Q: The target is a DUF47 domain-containing protein from Hyphomicrobiales: MDVKYPNARGHFFSAVRTLATSSDSIQTRLIEASDSILAVTLDEFEGDIELKIKFARILDLLAVDRDDIEIAAVENAAHMSDIDAIKLAELICEFFYDLW

The starting nanobody is: QVQLQESGGGLVQAGGSLRLSCTTSGFTSSSNPMSWFRQAPGEEREFVGAIFVATGYTDYADSVKGRFTISRDNAKNTFYLQMNSLKTEDTAVYYCARPGGLDNIDEPLVWGQGTQVTVSS

This is the structural model for those sequences.
Amino acid sequence: MDVKYPNARGHFFSAVRTLATSSDSIQTRLIEASDSILAVTLDEFEGDIELKIKFARILDLLAVDRDDIEIAAVENAAHMSDIDAIKLAELICEFFYDLW
Amino acid sequence: QVQLQESGGGLVQAGGSLRLSCTTSGFTSSSNPMSWFRQAPGEEREFVGAIFVATGYTDYADSVKGRFTISRDNAKNTFYLQMNSLKTEDTAVYYCARPGGLDNIDEPLVWGQGTQVTVSS
């Protein structure tokens, strides 16, 4: 069957659902969504370098230059401005669309 | 606003080594991924490899795996392509590229002007 990126599609759906349905601040929603996003690995996008680069862009915005990406994502999201957090949420939704 | 500049190209004999550099300026984010591509005359641009900064992951085209290594120096906004065991088939203009900004996820890559690598037999 022609199912592409099943792990990424599932985890990004969970991330988008969190961003859309939580009543918490956008920063808290990004922290919660990051658990799902970080469960996706670059290896899933073998053969599609454009998609790898797009995903890596989200990772870099979420978890800036740290040894422990999970801890970095929580700290980075907690300190984002509303404007930056909303922009990152938009990019996450756009990437989810591109997975389909 | 983002500008990329490759350097380090030149003429080298087959079996030799060469290191390319890519320096970024303008809008700077040490976290943005960086990729290397190459283009031989009359051919389409070919992916060589990438370094994904947040994860530290590197990815390479099959044709260069084991011979090429990508690395970076965040303090200087410089990325390197170490090319070992060069073959005449590696002759091309080499480009670095990265995402341009935060406008949207489909934004085209920003490209450097390229540096010529010529491998003689």

A: Every structure and binding outcome here comes from computation rather than measurement.

Q: Numbering each chain sequentially, is the binder edit D106N a help, a hindrance, or neither?

A: A predicted hindrance. In CDR3, D106 forms a salt bridge with target K54, though it also sits near target D98, a like charge. Asparagine leaves the pose uncertain, suggesting the attraction outweighs the repulsion.

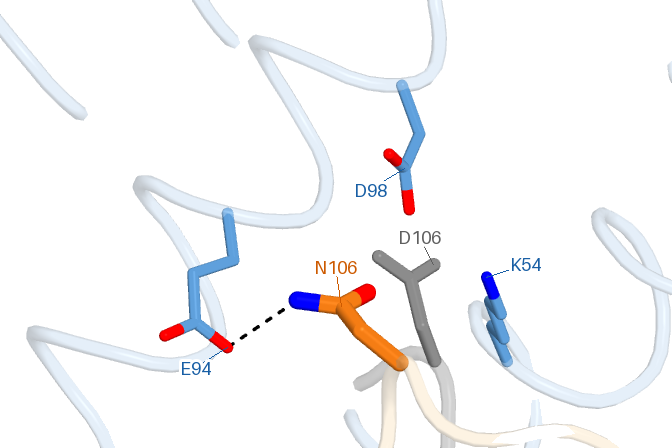
D106N beside target K54, E94 and D98, with the old side chain gray, the new orange and the target's residues blue. Dashes in these pictures mark polar contacts in a single prediction; the text follows the consensus of the predictions, so the two can differ.

Q: Before I order S31R, P33L and V53R together, do they hurt binding?

A: Yes, predicted binding suffers badly. In CDR1, S31 rests against target D60 and V64, and P33 against target A56, while V53 in CDR2 grazes target D60. The design finds no reliable pose, possibly through crowding.

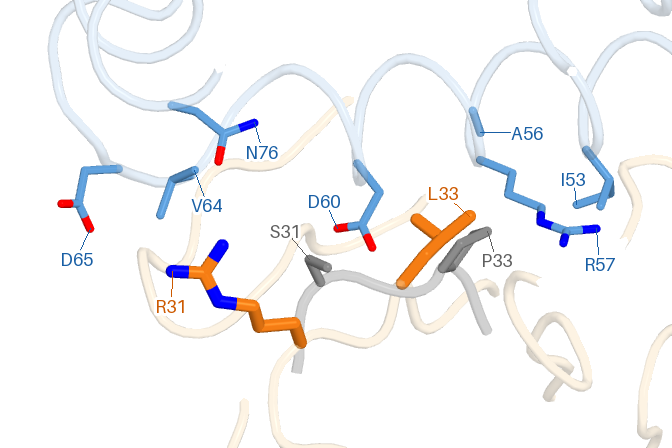
S31R and P33L near target A56, D60 and V64.

Q: How do F52V, L102W and N104L affect the bound state?

A: The modelled bound state is greatly destabilised. The parent's F52 contacts target L42 and A56, its L102 meets target L61, and its N104 backbone hydrogen-bonds to target R57. No clear pose remains, and the edits' effects cannot be separated.

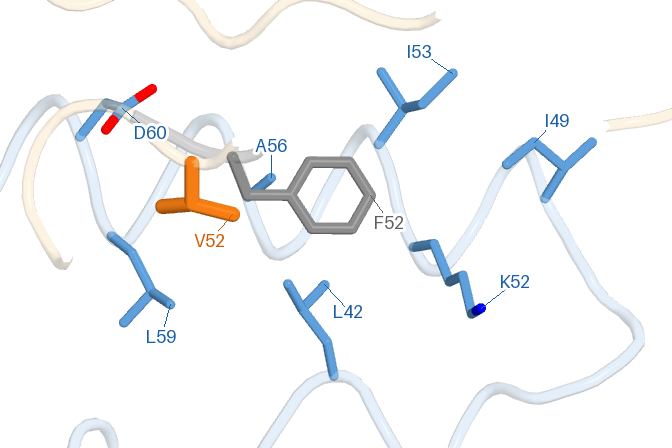
F52V near target L42 and A56.

Q: How would P99E change the interaction?

A: It is expected to weaken it. P99 in CDR3 lies against target R57. Glutamate could in principle pair with that arginine, yet the pose becomes uncertain, and the contacts don't say why.

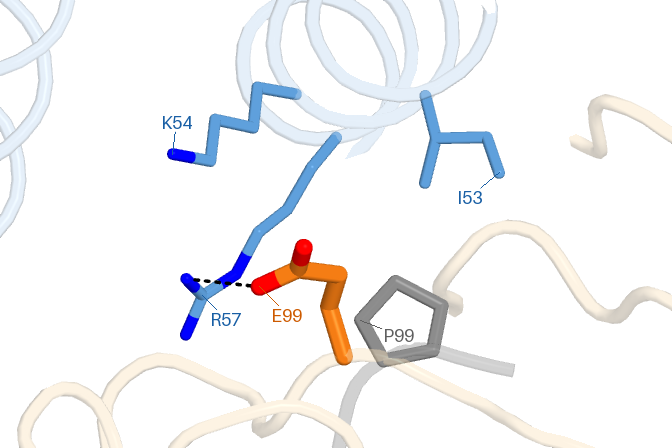
P99E beside target I53, K54 and R57.

Q: Does the D103W design hold on as well as the parent?

A: No, it is predicted to hold less well, with no settled pose. D103 hydrogen-bonds to target K87 through its backbone, so tryptophan may act indirectly, by disturbing CDR3.

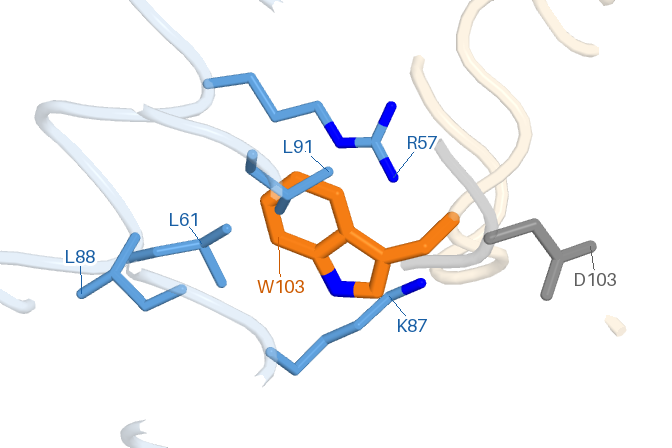
D103W laid onto the parent's pose, near target L61 and K87.

Q: How do A54P, Y57F and D103G affect the favourability of binding?

A: Computed favourability falls sharply, leaving no dependable pose. In CDR2, A54 makes a backbone hydrogen bond to target D60, and Y57 touches target L42. Proline removes a backbone NH, phenylalanine drops a hydroxyl and glycine may loosen CDR3; any could contribute.

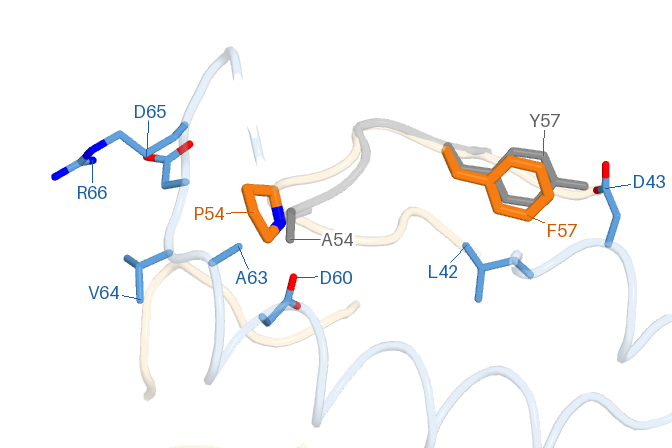
A54P and Y57F laid onto the parent's pose, near target L42 and D60.

Q: What is your verdict on G101A?

A: A large predicted hindrance. The binder's G101 backbone hydrogen-bonds to target R57, and alanine yields no convincing pose. The loop may need glycine's small size or unusual backbone angles.

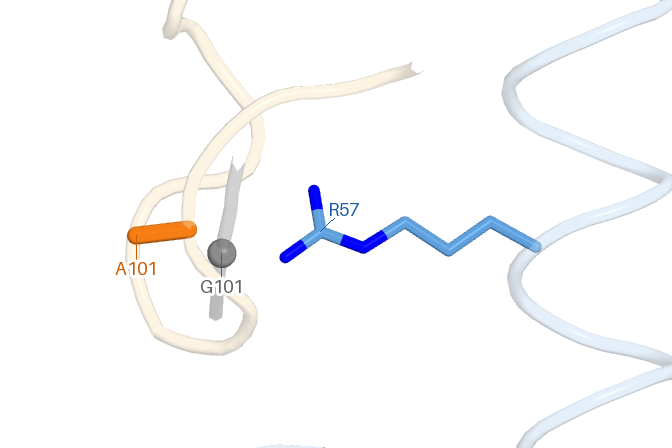
G101A beside target R57.

Q: Do F52N, D103Y and I105P hurt binding?

A: Yes, severely, in the prediction. Besides altering two contact sites already described, they replace the binder's I105, which nestles against target K54, I58, E94 and F95. The pose is unresolved, perhaps from lost hydrophobic packing.

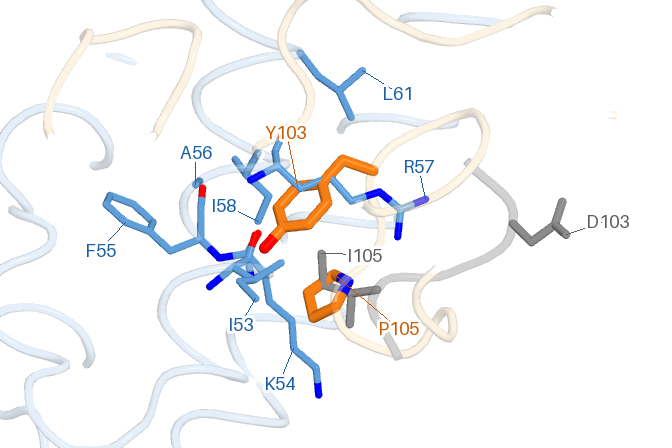
I105P and D103Y laid onto the parent's pose, near target K54, R57 and I58.

Q: How would you characterise the impact of D59R?

A: The modelled bound state is stabilised, and this becomes the parent. In CDR2, D59 pairs with target K52 but lies near the target's acidic E46. Arginine instead lies against target I49 and I53, so packing and relieved repulsion may repay the lost salt bridge.

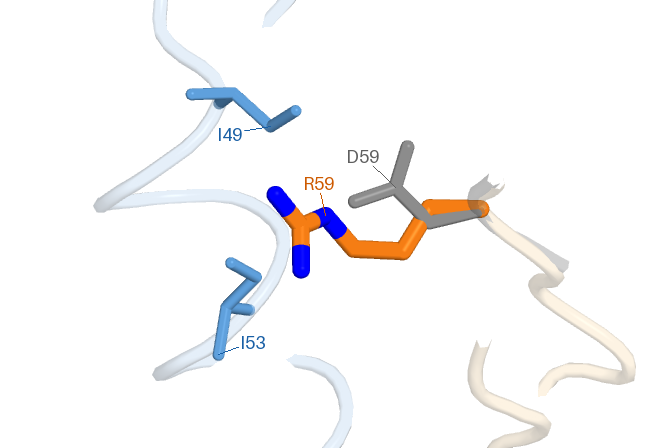
D59R near target I49 and I53, with the old binder laid onto the new pose.

Q: How would V53Y, G56Y and P99E change the interaction?

A: They are predicted to leave it about the same, so the parent stays. Both tyrosines lean on target R66, and Y53 also on target V64, for no net gain. E99 only brushes target R57, as proline does in this parent.

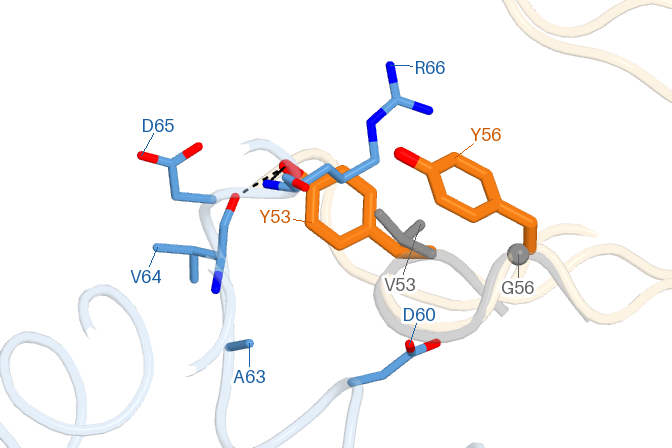
V53Y and G56Y near target D60, V64 and R66.

Q: Does the F52D design hold on as well?

A: No, its predicted hold is far weaker, without a clear pose. The binder's F52 covers target I53, A56 and R57. Burying a charge on that largely nonpolar patch is probably costly.

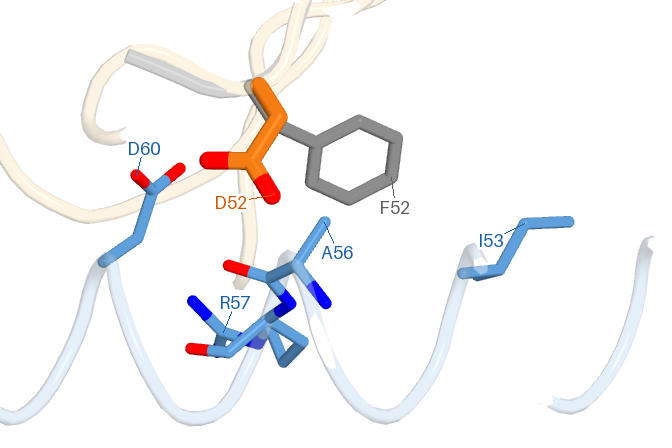
F52D laid onto the parent's pose, near target I53, A56 and R57.

Q: What does P33Y do to the favourability of binding?

A: Computed favourability drops steeply. The binder's P33 now sits against target R57 and D60, and tyrosine gives no reliable placement. This particular pose may lack room for it.

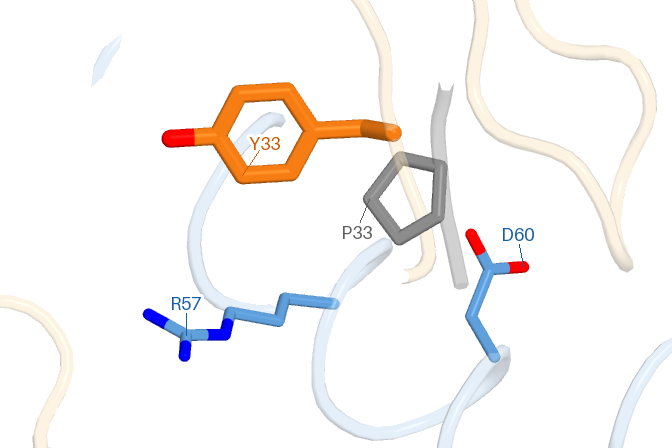
P33Y beside target R57 and D60.

Q: Is T55L a help, a hindrance, or neither?

A: A major hindrance, as modelled. T55 in CDR2 contacts target A56 and L59. With leucine the pose is uncertain, perhaps because the longer side chain fits poorly in this parent.

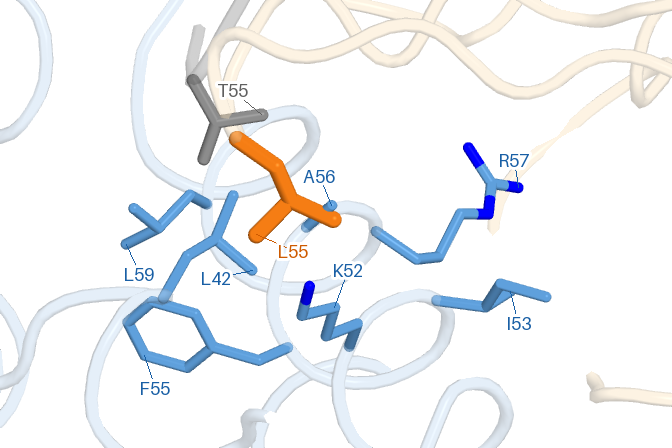
T55L laid onto the parent's pose, near target A56 and L59.

Q: Before I order F52R, T55W and G56L, do they hurt?

A: Yes, predicted binding suffers heavily, and no firm pose emerges. CDR2 loses its phenylalanine contact while gaining bulk near target A56, L59 and R66. No single edit can be blamed.

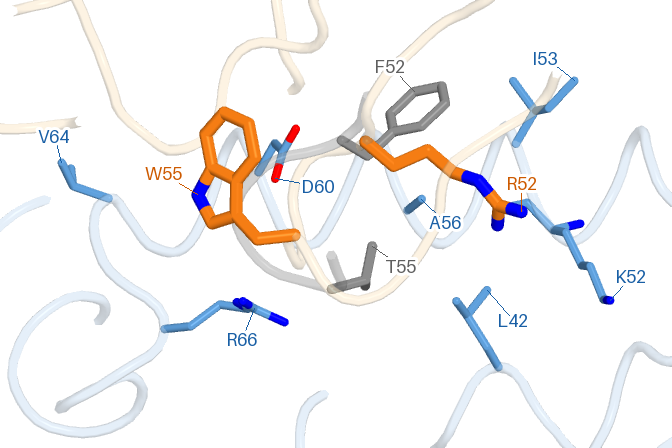
F52R and T55W laid onto the parent's pose, near target I53, A56 and D60.

Q: How do G56D, R59D and N104D affect the bound state?

A: It is predicted to be stabilised, making this the parent. The pose shifts: the binder's D56 forms a salt bridge with target R66, which glycine only grazed, and its restored D59 pairs with target K52. Position 104 goes from no steady contact to brushing target R57. The charge pairs plausibly help, though neither is isolated.

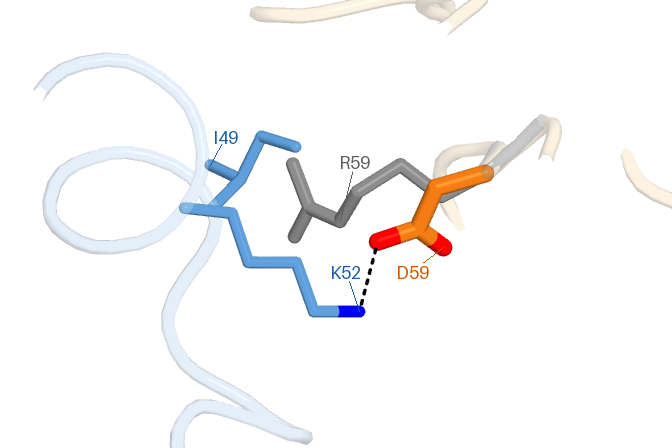
R59D near target I49 and K52, with the old binder laid onto the new pose.

Q: How would S35T, L102R and E107T change the interaction?

A: They are expected to weaken it greatly, leaving the pose unresolved. The binder's S35 and E107 hardly reach the target, whereas its L102 rests on target L61 and D84. That makes L102R the likeliest cause, though unproven.

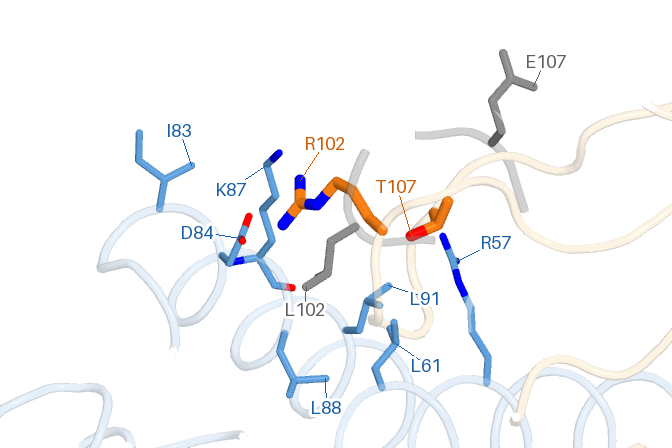
L102R and E107T laid onto the parent's pose, near target R57, L61 and D84.

Q: With P33Y, T55L and D104N, does the design hold on as well?

A: Yes, and the prediction is even better, so it becomes the parent. Y33 keeps proline's contact with target A56, though not target I53. L55 meets target I69, where threonine only skimmed target L42, and the N104 backbone hydrogen-bonds to target R57. P33Y and T55L each fare badly alone in the previous parent; the changed background and another pose shift may accommodate them.

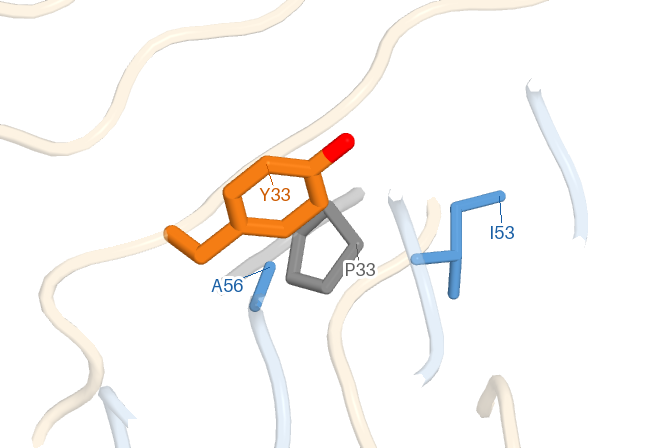
P33Y beside target I53 and A56.

Q: How is the favourability of binding affected by L102D?

A: Computed favourability plunges. The binder's L102 sits among target L61, D84, K87 and L88. Aspartate makes no lasting contact, the pose shifts and CDR1 loses hydrogen bonds. A carboxylate probably suits neither those leucines nor their acidic neighbour.

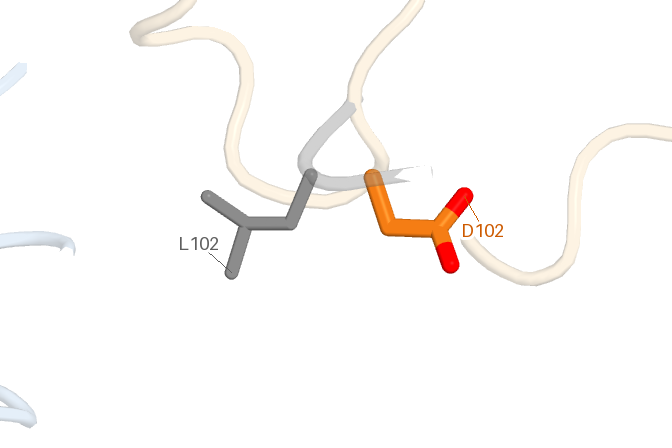
L102D with the old binder laid onto the new pose and no target residue close enough to draw.

Q: And your verdict on F52N?

A: A predicted hindrance. The binder's F52 spans target L42, A56, L59 and D60. Asparagine retains only the first, presumably being too small and polar to cover the patch.

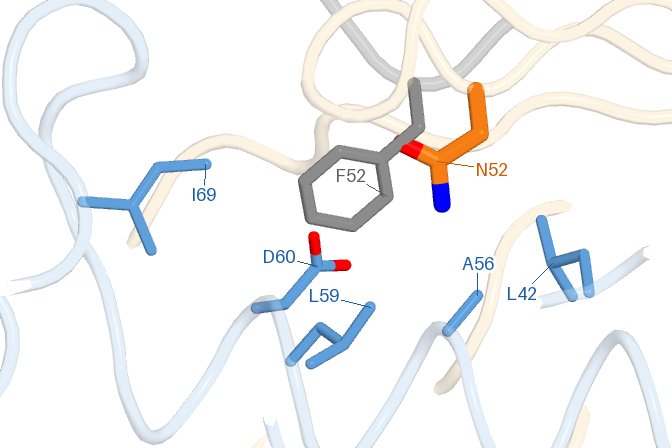
F52N near target L42, A56, L59 and D60.

Q: Which design ranks best overall?

A: The one differing from the start by P33Y, T55L and G56D, which is predicted to bind far better than the start, in a confident pose: QVQLQESGGGLVQAGGSLRLSCTTSGFTSSSNYMSWFRQAPGEEREFVGAIFVALDYTDYADSVKGRFTISRDNAKNTFYLQMNSLKTEDTAVYYCARPGGLDNIDEPLVWGQGTQVTVSS

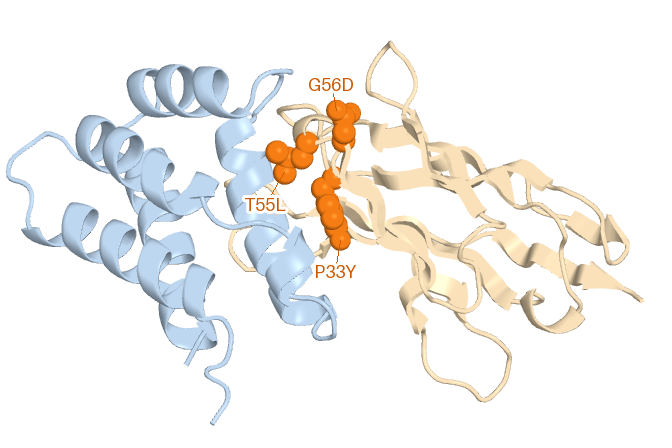
The final complex, target pale blue and binder pale orange, with P33Y, T55L and G56D as orange spheres.

Q: What does this target want from a binder?

A: The predictions favour hydrophobic anchors on its helices: an aromatic F52 over target L42, A56 and L59, and an aliphatic L102 against target L61 and L88. Further packing comes from the binder's F47, I105 and L109. They also favour a CDR3 whose backbone hydrogen-bonds to target R57, with glycine kept at 101.

Around that core, the favoured design hydrogen-bonds its small polar S30, S31 and N32 to the target's D60 to D65 stretch. It carries aspartate at 56, while binder position 59 takes aspartate or arginine depending on context. Larger side chains at binder positions 33 and 55 are favoured only in combination with other edits.

The predictions argue against polar or charged replacements for F52 and L102, against enlarging G101, and against assuming that an edit behaves alike in every parent.